Q: The target is H/ACA ribonucleoprotein complex subunit GAR1 from Halobacteriales, with this sequence: MKRAGDVVRSAQGLAIVRCPDDDHPDIGAEVVDERLTDVGRVVDVFGPVSKPYLAVTPDDATPAELLGAKLYVR

The starting binder is a nanobody, numbered sequentially along its chain: QVQLVETGGGLVQPGGSLRLSCTASGFYFDKYFMNWVRQAPGKGLEWLSSIAGDGSLILYADSVKGRFTISRDNAKNTLYLQMNSLQPDDTAVYFCAKYLVSSSGRGHDYWGQGTQVTVSS

A: All structures and changes in binding here are a computational model's predictions, not measurements.

Q: What does G53->S do in the binder's CDR2?

A: This mutant is expected to be a much weaker binder than the starting design, which is the baseline. G53 makes a backbone hydrogen bond to the target's Q12, whereas the serine version cannot be placed reliably on the target. The loop may need a backbone shape that only glycine adopts easily.

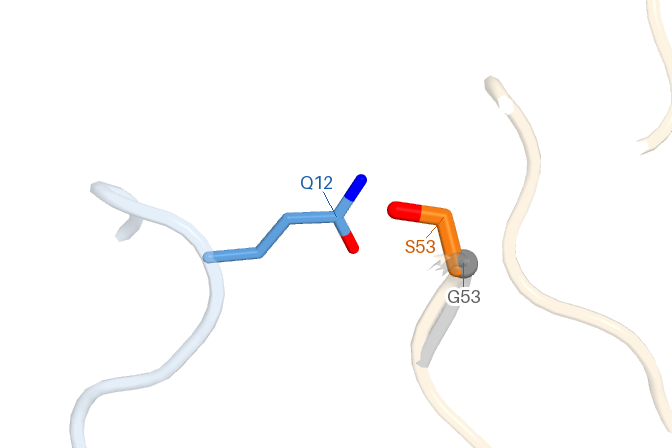
G53->S near target Q12, laid onto the earlier design's pose, with the old residue gray, the new side chain orange and target residues blue. Dashes in these pictures mark polar contacts in a single prediction; some don't hold up in repeat predictions, and the text doesn't count them.

Q: What about N35->L in CDR1?

A: It is predicted to be strongly deleterious. N35 only grazes the target's F46 and G47, yet leucine leaves the complex without a dependable arrangement. Although leucine might seem a good partner for phenylalanine, the polar amide may matter more here.

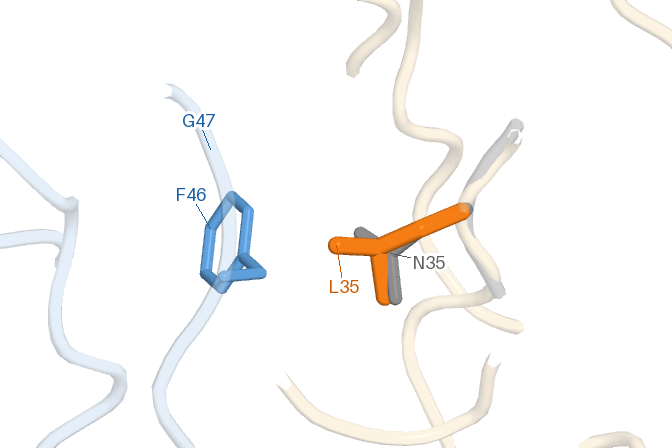
N35->L beside target F46 and G47.

Q: How does F33->H fare in the same loop?

A: A much weaker binder is expected. F33 rests against the target's I16 and F46, and its backbone hydrogen-bonds to D44. With histidine, the binding mode is uncertain. A smaller, more polar ring probably suits this hydrophobic patch on the target's strands poorly.

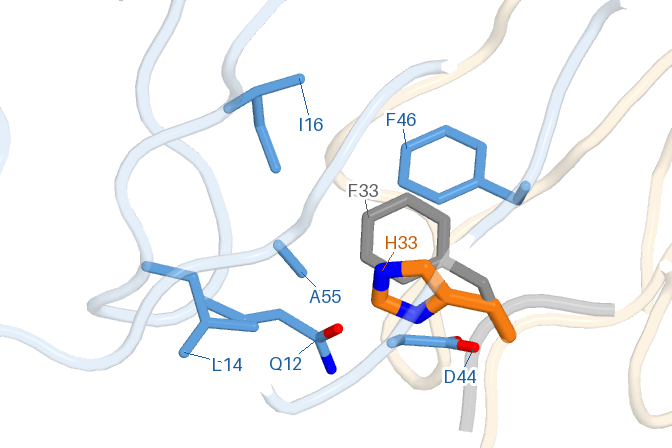
F33->H with target residues including I16, D44 and F46.

Q: And F33->Y?

A: Tyrosine is predicted to be deleterious, though less so than histidine. It also gives no trustworthy placement. Retaining the six-membered ring may help, but the added hydroxyl may be hard to accommodate near the target's I16 and F46.

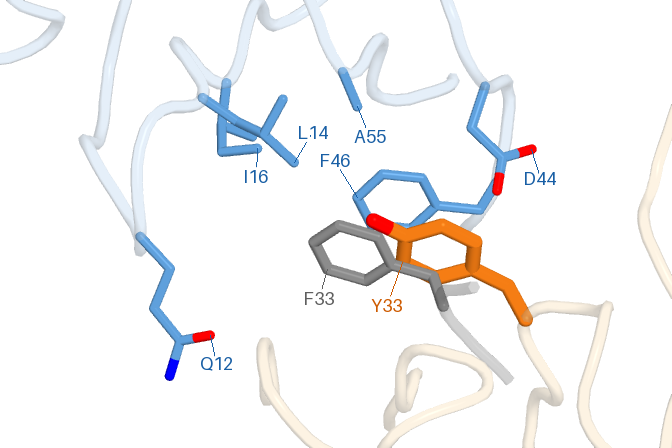
F33->Y with target residues including I16, D44 and F46.

Q: What happens with A52->L/G53->S in CDR2?

A: The pair is predicted to be strongly deleterious. In the baseline, A52 brushes the target's Q12 and the G53 backbone bonds to it; the mutant has no reliable docking geometry. G53->S already does heavy damage alone, so leucine's share cannot be read from this pair.

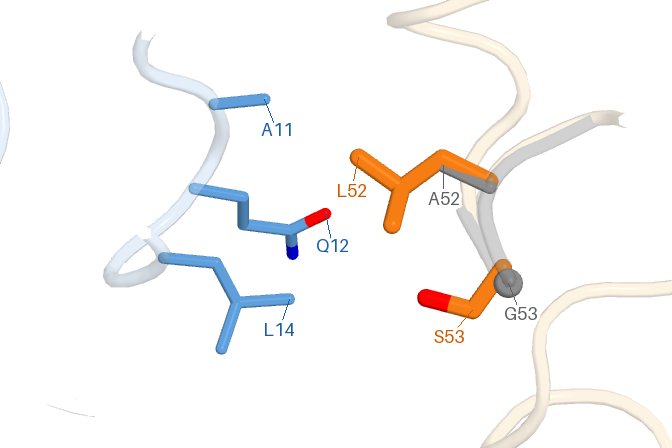
A52->L/G53->S near target A11, Q12 and L14.

Q: What does A52->L do by itself?

A: It too is expected to give a much weaker binder. Alanine's light contact with the target's Q12 gives way to an uncertain complex. A plausible reading is that this position has room for a methyl group but not for leucine.

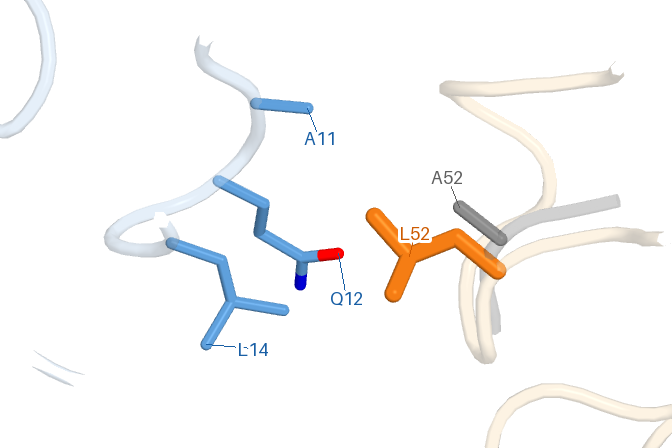
A52->L near target A11, Q12 and L14.

Q: How about D54->S, further along CDR2?

A: This substitution is predicted to be highly deleterious. D54 lies against the target's Q12, and with serine no convincing bound structure emerges. Serine may lack the reach or the carboxylate needed to complement the glutamine amide.

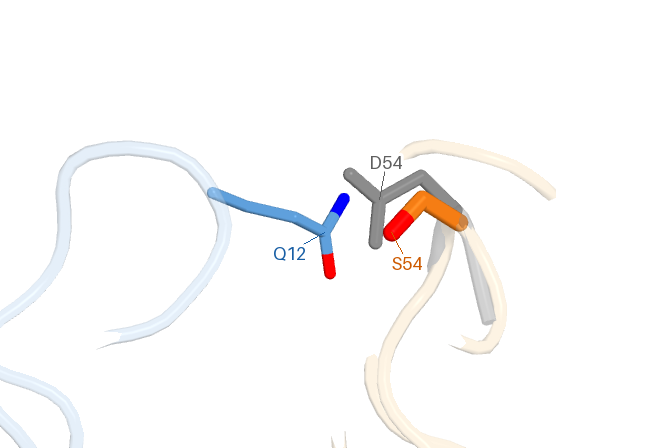
D54->S beside target Q12.

Q: What is the effect of Y32->K in CDR1?

A: It is predicted to be roughly neutral, so the baseline stays. Y32 makes only glancing contact with the target's D44, while lysine hydrogen-bonds to the backbone of target V43. The ring appears dispensable, and the new bond brings no clear net gain.

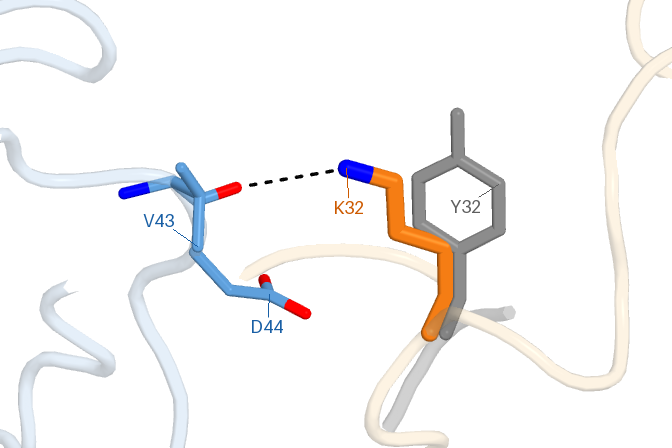
Y32->K with target V43 and D44.

Q: What does N35->I give?

A: The mutant is expected to be a far weaker binder. Asparagine sits lightly against the target's F46 and G47, and isoleucine, like leucine, leaves the placement unresolved. Together they suggest that branched hydrophobic side chains do not suit this position.

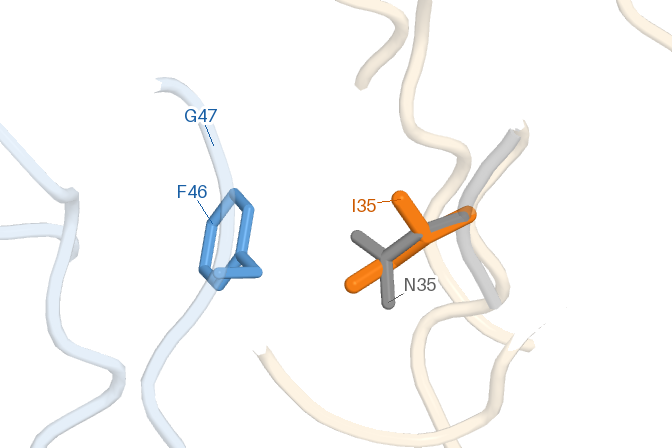
N35->I beside target F46 and G47.

Q: And S56->W/L59->M in CDR2?

A: Together they are predicted to be strongly deleterious. S56 skims the target's A11 and Q12, and L59 sits against its F46 and Y53. The mutant's contacts cannot be trusted. Tryptophan may crowd the loop, or flexible methionine may fit the aromatic rings less well, but neither substitution is isolated.

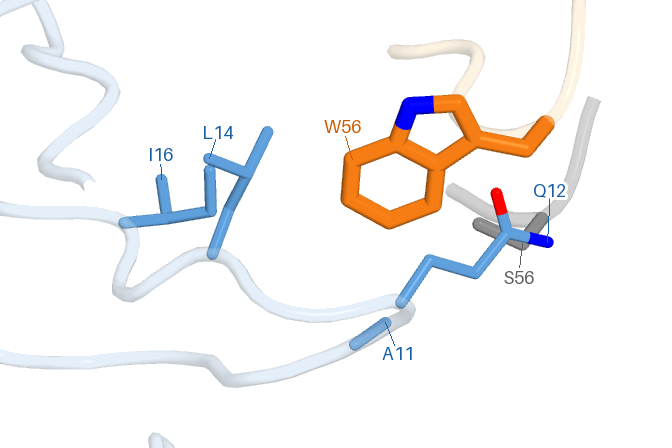
S56->W near target A11, Q12, L14 and I16.

Q: How does Y32->G compare with the baseline?

A: It is expected to be a stronger binder and becomes the new baseline. Tyrosine's marginal contact with the target's D44 is replaced by an equally marginal one with Q12, which does not explain the gain. Since lysine is neutral here, glycine may help by removing bulk or freeing the CDR1 backbone.

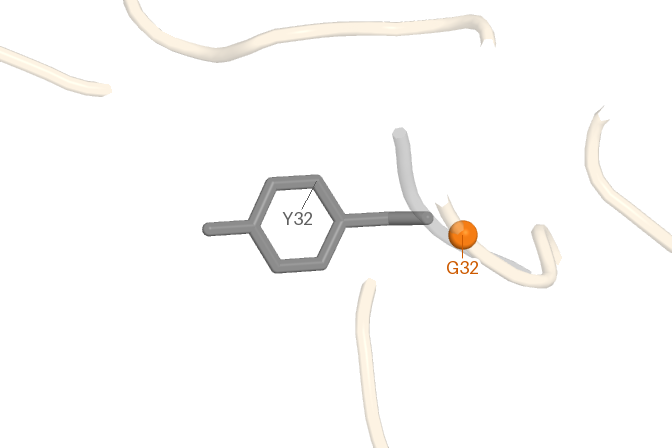
Y32->G, with no target residue close enough to be drawn.

Q: With G32 carried forward, what does L57->I do in CDR2?

A: The change is predicted to be highly deleterious. L57 nestles against the target's R9 and A11, while the isoleucine mutant finds no well-defined position. The two side chains are isomers, so shape is the likely issue: isoleucine branches closer to the backbone.

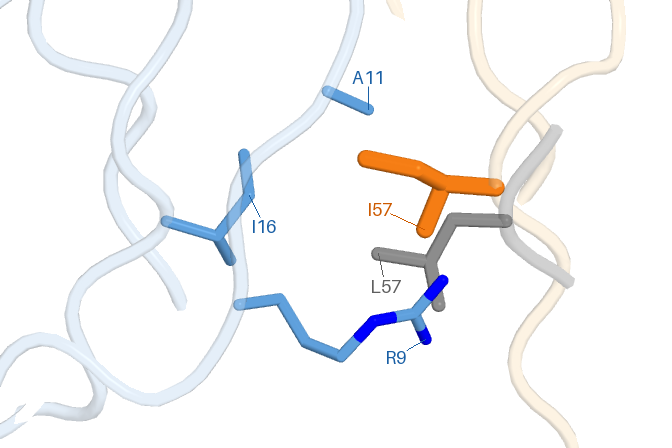
L57->I with target R9, A11 and I16.

Q: What about D54->Y/S56->D?

A: A weaker binder is expected. Y54 lies against the target's Q12 as aspartate does, and D56 goes beyond serine's light touch to press on target A11 and hydrogen-bond to the Q12 backbone. In the binder's CDR1, a backbone hydrogen bond to Q12 passes from D30 to K31. These contacts do not account for the loss, and neither substitution can be blamed alone.

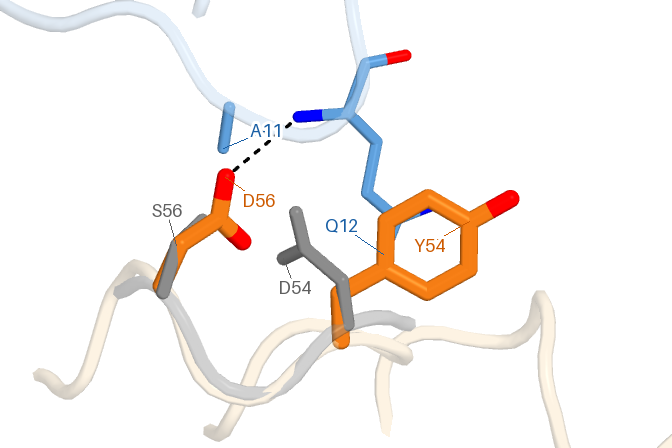
D54->Y/S56->D beside target A11 and Q12.

Q: How does K31->N fare in CDR1?

A: It is predicted to be deleterious. K31 just reaches the target's Q12, whereas the shorter asparagine keeps no consistent contact. Length or charge may matter, although so faint a contact is a thin explanation.

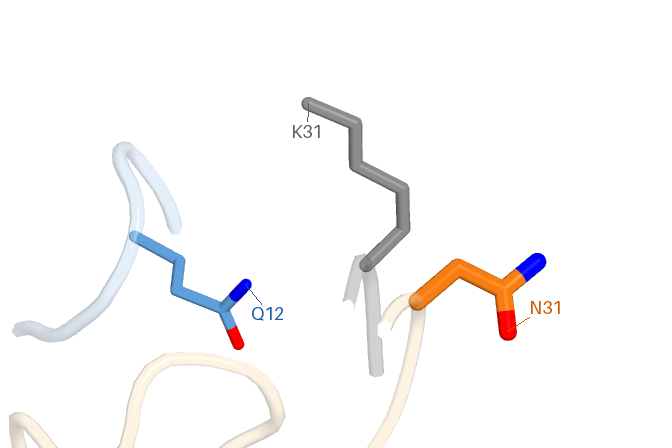
K31->N near target Q12.

Q: What happens with Y99->F in CDR3?

A: This mutant is expected to be a much weaker binder. Y99 leans on the target's I27 and D44, and with phenylalanine the bound arrangement becomes uncertain. Only the hydroxyl is removed, which suggests that this partly acidic surface favors a ring with a polar tip.

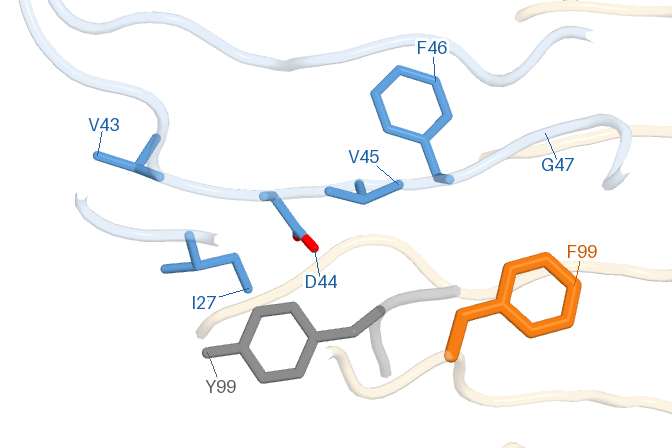
Y99->F with target residues including I27, D44 and V45.

Q: And D30->N/S102->G, in CDR1 and CDR3?

A: The pair is predicted to be beneficial, and both join G32 in the baseline. Their own contacts hardly change: residue 30 keeps its backbone hydrogen bond to the target's Q12, and residue 102 still grazes V49. Elsewhere, the binder's L100 gains packing against target G47, and its S103 gains a hydrogen bond to target H24. Glycine may let CDR3 settle differently, but removing the charge at position 30 could also contribute.

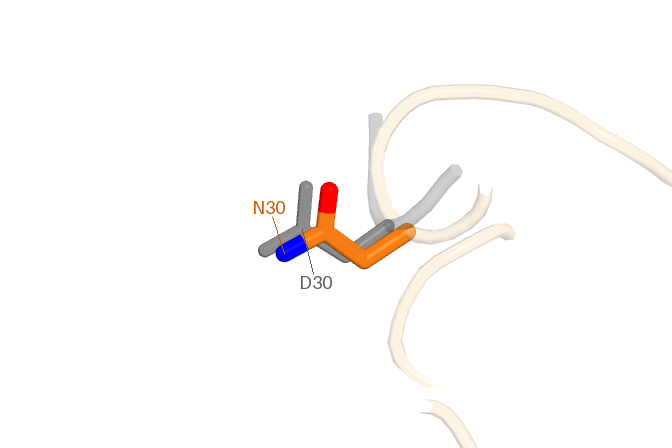
D30->N, with no target residue near enough to be drawn.

Q: What does D54->L do on that baseline?

A: Leucine is predicted to be strongly deleterious. Unlike aspartate, which rests on the target's Q12, it holds no lasting contact. The binder's G53 also loses its backbone hydrogen bond to Q12, though S56 gains a bond to that residue. Along with the serine and tyrosine mutants, this suggests that aspartate's size and polarity suit the site.

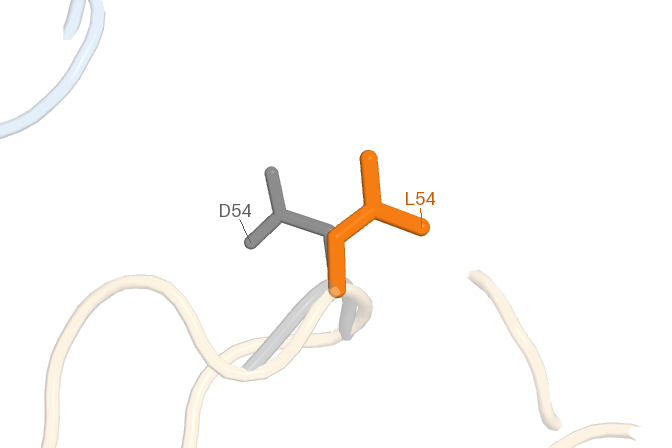
D54->L, with the old binder laid onto the new pose and no target residue close enough to be drawn.

Q: How about D109->W in CDR3?

A: It is expected to be a stronger binder and becomes the baseline. D109 has no persistent target contact, whereas tryptophan lies against the target's V45, F46 and V49, a hydrophobic patch that plausibly suits its broad ring. The pose also shifts. The binder's N35 gains a hydrogen bond to the backbone of target G47, D54 gains one to target Q12, and K98 forms a salt bridge with target D44. In exchange, G53 loses its backbone bond to Q12, Y99 its packing on D44, and L100 its packing on target H24. The gain may reflect this whole rearrangement.

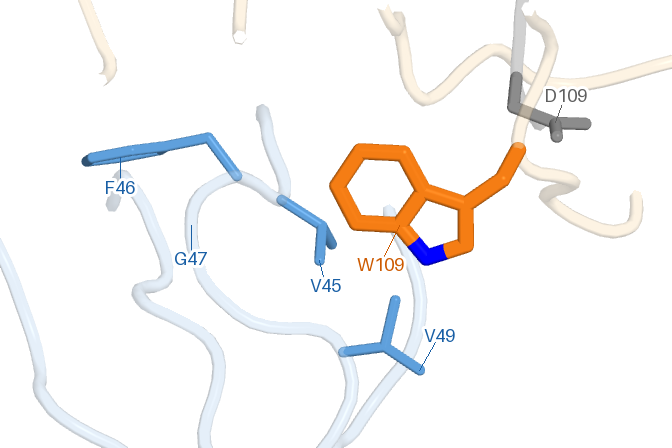
D109->W with target V45, F46, G47 and V49.

Q: Which design ranks highest overall?

A: The one carrying D30->N/Y32->G/S102->G/D109->W. It is expected to be a much stronger binder than the start, and its interface is predicted with confidence. Its sequence is: QVQLVETGGGLVQPGGSLRLSCTASGFYFNKGFMNWVRQAPGKGLEWLSSIAGDGSLILYADSVKGRFTISRDNAKNTLYLQMNSLQPDDTAVYFCAKYLVGSSGRGHWYWGQGTQVTVSS

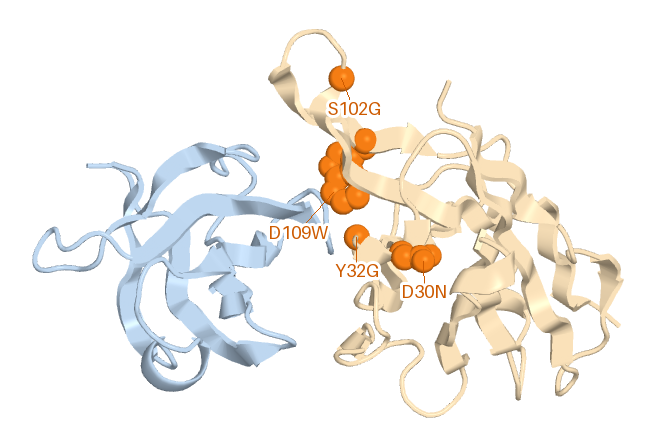
The whole final complex, with the target pale blue, the binder pale orange and side chains that differ from the start as orange spheres.

Q: What does this target want from a binder?

A: The predictions favor hydrophobic cover across the target's strands, centered on F46. The binder's F33 meets I16 and F46, W109 meets V45, F46 and V49, L57 meets A11 and I16, and L59 meets Y53. Framework W47 covers the target's neighboring G47 and P48.

Around that core, they favor matched polar groups: the binder's N35 for the G47 backbone, D54 for Q12, and K98 for D44. Binder position 99 favors tyrosine, which in the final model lies against the target's H24, D26, I27 and V45 and hydrogen-bonds to D26. Small residues are preferred at binder positions 32, 52 and 53.

On the binder, the predictions disfavor more polar rings at 33, branched hydrophobic residues at 35, added bulk at 52 or 53, and replacing D54. They also penalize K31->N and even the conservative L57->I and Y99->F, so keeping a side chain's general character may not be enough on this surface.